The binder covers a mostly helical surface of a Fis family transcriptional regulator from Burkholderiaceae. Leucine, alanine and phenylalanine side chains form a nonpolar patch there, bordered by charged residues and by a loop near the end of the chain. The binder is a 94-residue minibinder that meets this surface mainly with its third and fourth helices.

Target sequence: MTRIEARNDARPSGLVKRSRNNKALFLPMKRAAADELVLPVRISFERIRQGKADRDATVCMAEILLLTGFLTESGFGRLDSIFLSDVEKRLLTELNRDSSGEWQLAARLVDDLGIVVNEYDRLVREARLQAIVEANESFSRLKPTQRTTLGT

Starting binder: SLEEFEALVDKVQELVAEGKLNFKELMALAKELLEVVESSDMPEKEKEDLEDRISDFYEKLKKKAERNEESGGASTDDLEIYILFFFYLVYKAQ

This is the structural model for those sequences.
Amino acid sequence: MTRIEARNDARPSGLVKRSRNNKALFLPMKRAAADELVLPVRISFERIRQGKADRDATVCMAEILLLTGFLTESGFGRLDSIFLSDVEKRLLTELNRDSSGEWQLAARLVDDLGIVVNEYDRLVREARLQAIVEANESFSRLKPTQRTTLGT
Amino acid sequence: SLEEFEALVDKVQELVAEGKLNFKELMALAKELLEVVESSDMPEKEKEDLEDRISDFYEKLKKKAERNEESGGASTDDLEIYILFFFYLVYKAQ
């Protein structure tokens, strides 16, 4: 099986420039683009902080955690990989709880997710655009190719 | 080996495309991933850590599969999250 072909993702088109624009790939994205990426993440995290974690907010945190982990292993980022791995394990443990609808994550996990969100915020603003593009392409391969949003 | 890791990814993607992926199938794949890691050439420390992570992931899948059976298989909201973590573990193993 070859690589999954890229499709129209929910990401803003302004995040990725044409490859012929090599100089822009070595610079961080524009502030406005970074703001657009970070705002939904912080809204999702605020729901979690308020004890209103749900599937969408939890998926958002899982995606941010995995993206931050990937960028850290690629040589960007300041968080310890052992810390990130521990947050991953604790998030999965919370998902294993017998709960439905909205739930309250453990306070320590919420604090640590805040640290990850702040790191993601920094990475989006400070990492070269190329690194973010490559990370998003990797996320495209990690997600199921056909996600239907029927009934939402 | 790299070929074995790619085969696991392909298998997951095929099951997703066919609409056949569930917690039980993902458990079987996690067990296969563990076996591939156990036979790999990676450094012992790295291998042990990854084996522990995959084993922990497998046990979480087992609990989800058991709960899903008790609920008649209706809840699949968490499956996408577990698929994401499975692919991340495969990425880490490479």

All structures and binding outcomes here are computed predictions, not measurements. Each mutant is made from the best design so far and compared with it.

What does S75->D do in the loop before the binder's helix 4? Predicted binding is stronger, and the swap is kept. Neither side chain touches the target steadily, so any effect is probably indirect. The binder shifts: its D78 replaces its E80 as the salt bridge partner of target R55, while E80 moves against target P144 and binder I81 against target A62.

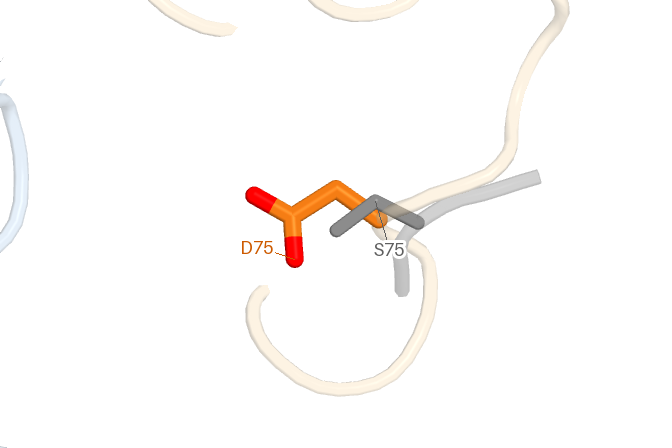
S75->D with the old binder laid onto the new pose and no target residue near enough to draw; in the close-ups, old side chains are gray, new ones orange and target residues blue. Only one of the repeated predictions is pictured each time, with dashes for its possible hydrogen bonds; the text goes by what most predictions agree on, which may be fewer bonds.

How does the pair D77->Q/L84->M fare? This mutant is more likely to bind, by the model, and both swaps carry forward. In the binder's loop, Q77 rests against target R55, where the aspartate had no steady contact. On helix 4, L84 touched only target F139, whereas the longer, flexible methionine also reaches A62, E63, L66 and L142. The pose shifts, bringing binder Q13 to target P144 and T145. Fuller nonpolar packing is a plausible cause, but neither swap is tested alone.

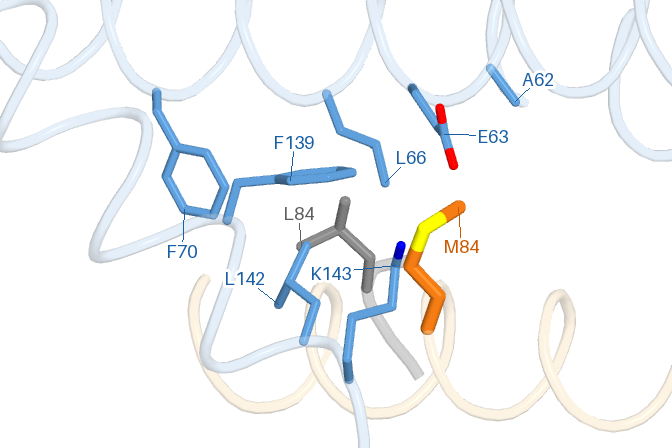
L84->M among target A62, E63, L66, F70, F139, L142 and K143.

What happens with Y88->I on helix 4? Predicted binding is much weaker, so the tyrosine stays. Its ring lies across target L66, F70, E88 and L142, while isoleucine reaches only L66 and E88. The binder moves, and its Q13 loses the target's end loop. A short, branched side chain seems unable to span this broad patch.

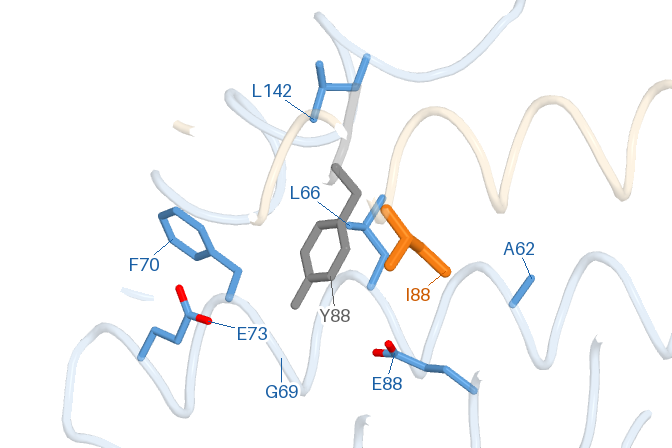
Y88->I with target L66, F70, E73, E88 and L142.

And K64->T, on helix 3? By the model, this mutant is far less likely to bind, and it is dropped. Lysine rests against target N96, and threonine makes a hydrogen bond to the same residue, so the local contacts do not explain the loss. It may come from the accompanying change of pose, which takes binder Q13 off target P144 and T145 and binder Y88 off target L142.

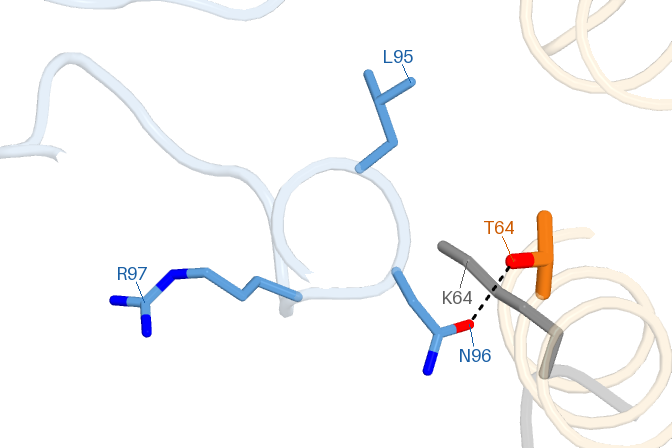
K64->T beside target L95, N96 and R97.

What is the effect of F85->G in the middle of helix 4? Predicted binding is much weaker, and the phenylalanine is retained. Its ring sits among target A62, L66, E88 and L92, and with glycine the model finds no reliable placement for the binder. Glycine would leave that space empty, and it also tends to destabilize helices.

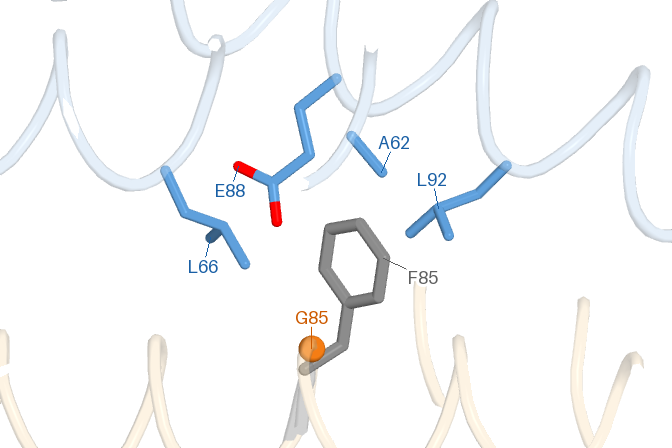
F85->G with target A62, L66, E88 and L92.

Does D49->K on helix 3 change anything? The mutant is more likely to bind, by the model, and becomes the best design so far. Neither residue has a lasting contact with the target, so the contacts offer no explanation. Reversing a charge on an acidic stretch of the binder might ease repulsion within the helix, but that is conjecture.

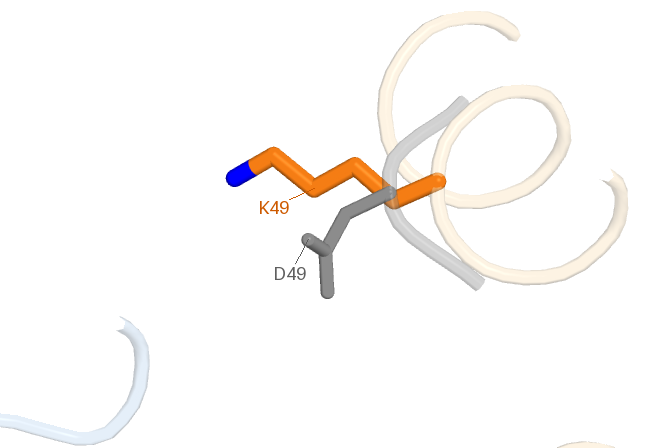
D49->K, with no target residue close enough to be drawn.

How does F85->L compare? Predicted binding is far weaker, and the swap is discarded. Leucine still touches target E88 and L92 but misses A62 and L66. Binder Q13 also loses the end loop, and binder F57 leaves target L92. Together with the glycine mutant, this suggests that the position needs the size and reach of the ring as well as its nonpolar character.

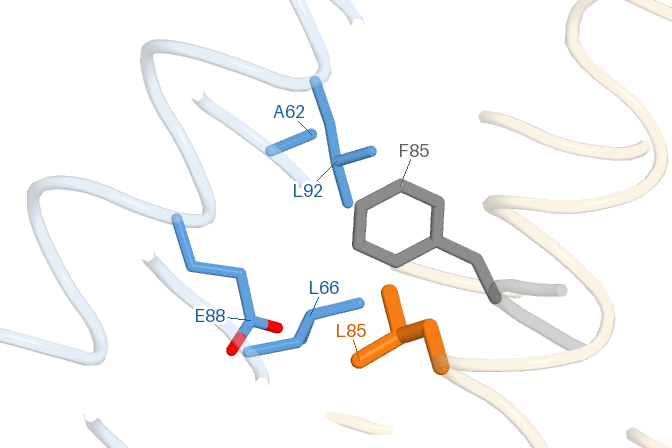
F85->L with target A62, L66, E88 and L92.

What about F87->K, also on helix 4? Predicted binding is stronger, and the lysine is adopted. Phenylalanine lay against target L142, K143 and P144. Lysine keeps the contact with L142 and adds hydrogen bonds to the backbone of R141, L142 and K143. A target helix ends here, and helix ends expose carbonyl oxygens, which probably suit a positive amino group better than a ring.

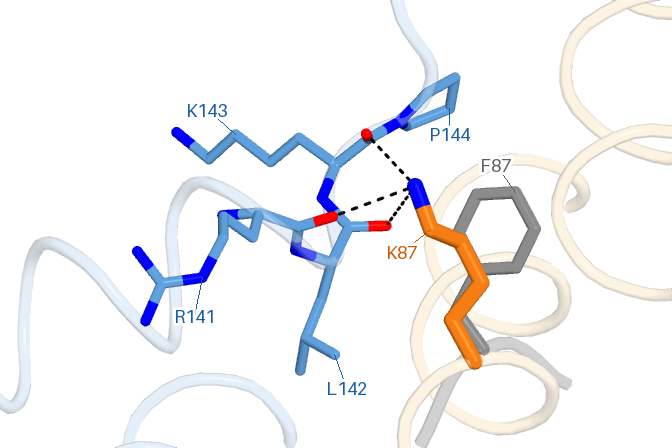
F87->K beside target R141, L142, K143 and P144.

Where does L89->Y lead? By the model, this mutant is more likely to bind, and it takes over as the best design so far. The binder's leucine had no steady partner, but tyrosine reaches target E88, lying against it and forming a hydrogen bond. Binder D52 also gains a salt bridge with target K89. A longer side chain with a hydroxyl tip appears to fit this charged border.

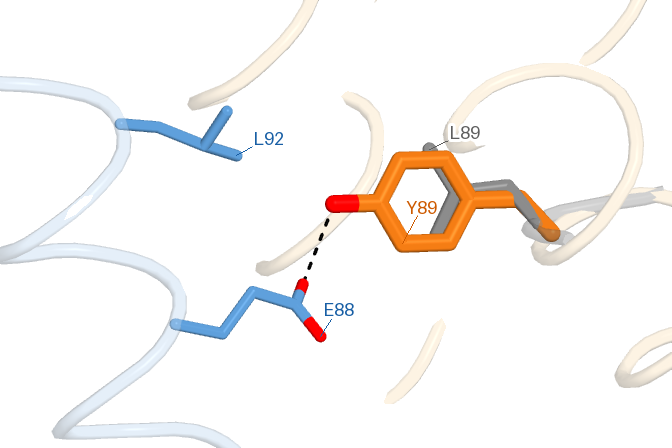
L89->Y near target E88 and L92.

Does E18->S on helix 1 matter? Predicted binding is about the same, and the swap is not kept. Neither glutamate nor serine engages the target, which fits a position outside the interface.

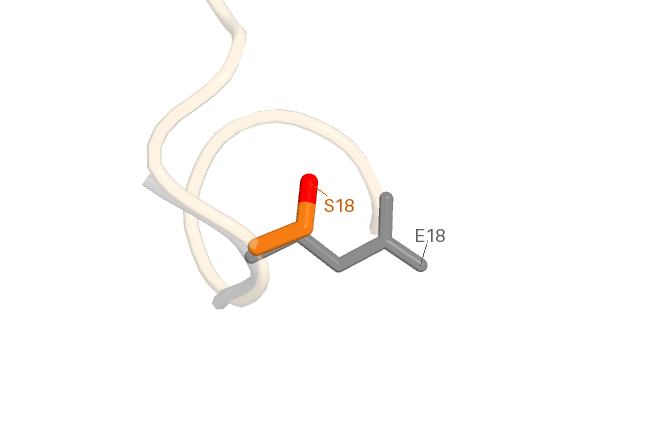
E18->S, with no target residue near enough to show.

What follows from I81->N, early in helix 4? The mutant is less likely to bind, by the model, so isoleucine remains. It packs against target V59 and A62, whereas asparagine only grazes R55 and V59. Binder V16 also loses target P144. A polar amide is probably a poor match for these small nonpolar side chains.

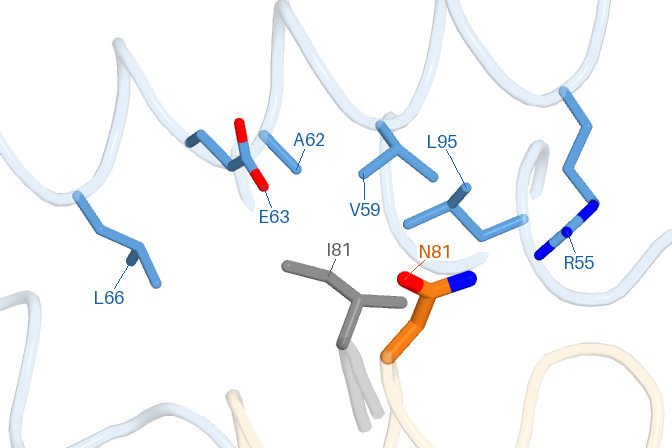
I81->N with target R55, V59, A62 and L95.

How does K64->R turn out? Predicted binding is essentially unchanged, and the lysine stays. Lysine touches target N96 and lies near the like charge of R55, while arginine only brushes N96. Elsewhere, binder R67 gains a hydrogen bond to the backbone of target R97, and binder D75 a salt bridge with R55. Given the threonine result, length or positive charge may matter more here than close contact with N96.

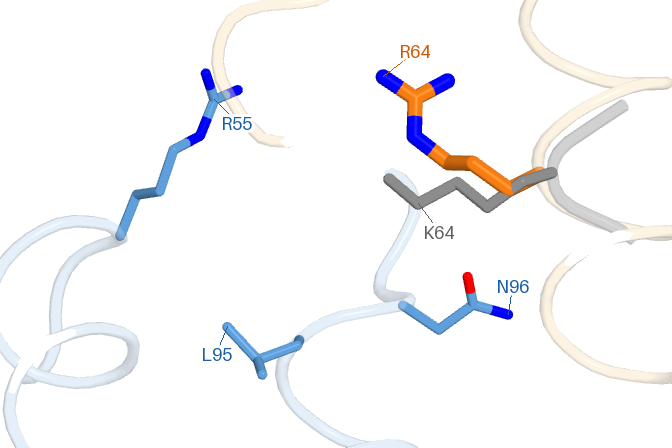
K64->R near target R55, L95 and N96.

What does Q13->D/K60->T do, on helices 1 and 3? By the model, the mutant is about as likely to bind as before, and neither swap is carried forward. Aspartate rests against target T145 without glutamine's hydrogen bond. Threonine keeps the contact with target L92 and the backbone hydrogen bond to N96, but gives up T93. Binder K87 loses its bonds to target R141 and L142, while binder Q77 gains one to R55, so losses and gains may offset each other.

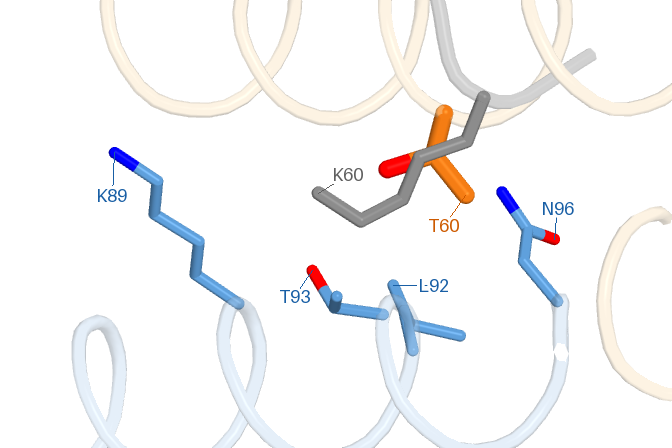
K60->T, from the double mutant, with target K89, L92, T93 and N96.

And Q13->A? Predicted binding is much weaker, so glutamine stays. Alanine cannot make the hydrogen bond to target T145 and touches P144 instead. The pose shifts: binder V16 leaves P144, and helix 3 forms new hydrogen bonds around target L95 and N96. Since aspartate was tolerated in the double mutant without that bond to T145, a polar side chain that reaches T145 may be what counts.

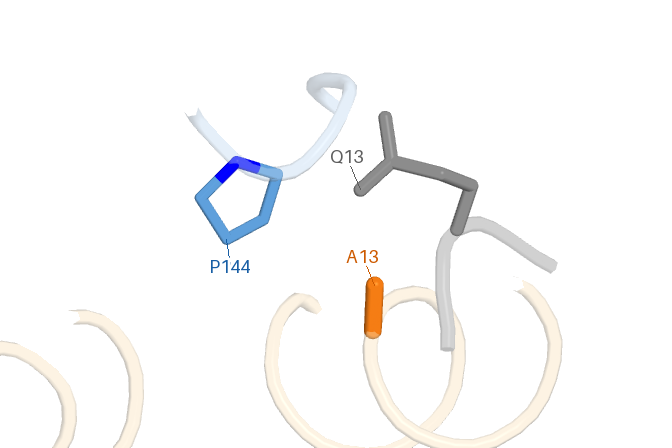
Q13->A beside target P144, with the old binder laid onto the new pose.

What does K60->T do alone? Predicted binding is little changed, and the swap is set aside. Threonine again loses target T93 but keeps L92 and the backbone bond to N96. Binder D56 takes over from D52 in the salt bridge with target K89. The lysine's bond to T93 looks dispensable, and the result suggests that Q13->D was close to neutral in the pair.

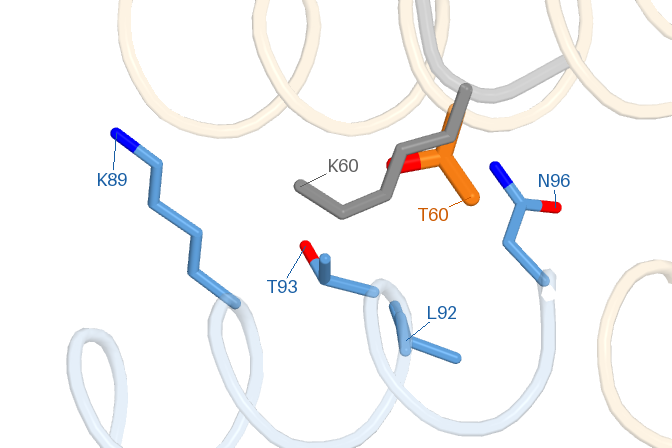
K60->T alone, with target K89, L92, T93 and N96.

How does K60->R fare? This mutant is no more or less likely to bind, by the model, and the lysine is retained. Arginine lies against target L92 and N96 and keeps the backbone hydrogen bond, but misses T93. All three residues tried at this position share the L92 contact and that backbone bond, which may explain its tolerance.

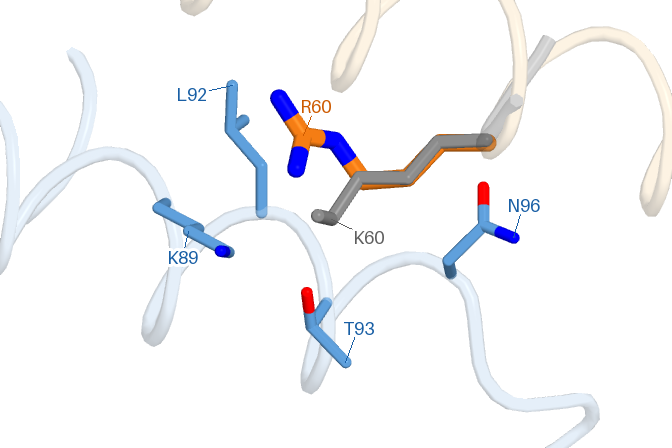
K60->R with target K89, L92, T93 and N96.

What comes of Y91->V, near the end of helix 4? Predicted binding is weaker, and the tyrosine stays. Its ring packs against target F70, and it forms a hydrogen bond to E73. Valine makes only glancing contact with F70 and L142 and has no hydroxyl, so it probably serves neither the nonpolar patch nor its acidic rim.

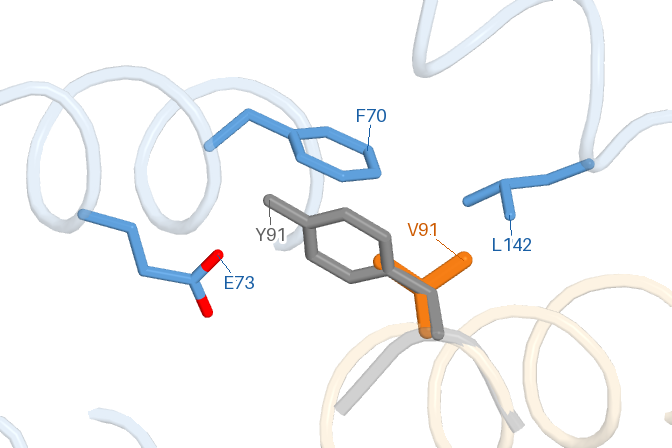
Y91->V with target F70, E73 and L142.

The best design overall carries D49->K/S75->D/D77->Q/L84->M/F87->K/L89->Y. Its predicted binding is much stronger than that of the starting binder, and the model is confident of its interface.

Final binder: SLEEFEALVDKVQELVAEGKLNFKELMALAKELLEVVESSDMPEKEKEKLEDRISDFYEKLKKKAERNEESGGADTQDLEIYIMFFKYYVYKAQ

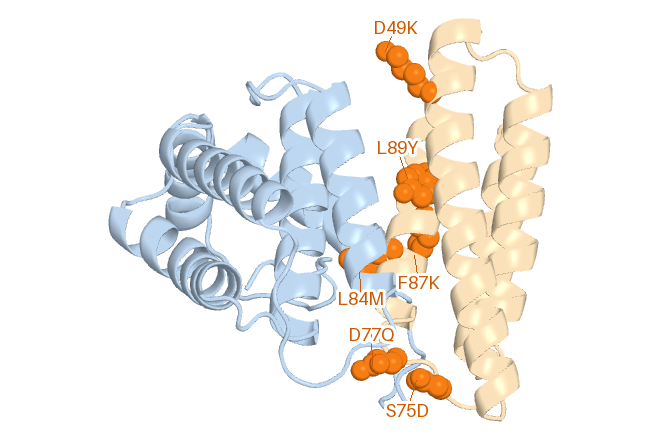
The final complex, with the target pale blue, the binder pale orange and the side chains that differ from the start as orange spheres.

Against this target, the predictions favor a helix 4 that fills the nonpolar patch with large side chains. Binder F85 sits among target A62, L66 and L92, Y88 spans target L66, F70 and L142, and Y91 covers target F70, with both tyrosines also bonding to target E73. Binder I81 supplies nonpolar contact with target V59 and A62. M84 reaches target L66, F139 and L142, though its own contribution is not isolated.

Around the rim, the predictions favor polar groups matched to the target: lysine at binder position 87 for the backbone of target R141 to K143, tyrosine at 89 for target E88, a polar residue at 13 for target T145, and a long positive side chain at 64. They also favor K49 and D75 in the binder, for reasons that direct contacts do not show, while positions 18 and 60 tolerate the swaps tried. The changes to avoid, by the model, are smaller nonaromatic residues at binder positions 85, 88 and 91, a polar amide at 81, and short replacements such as alanine at 13 or threonine at 64.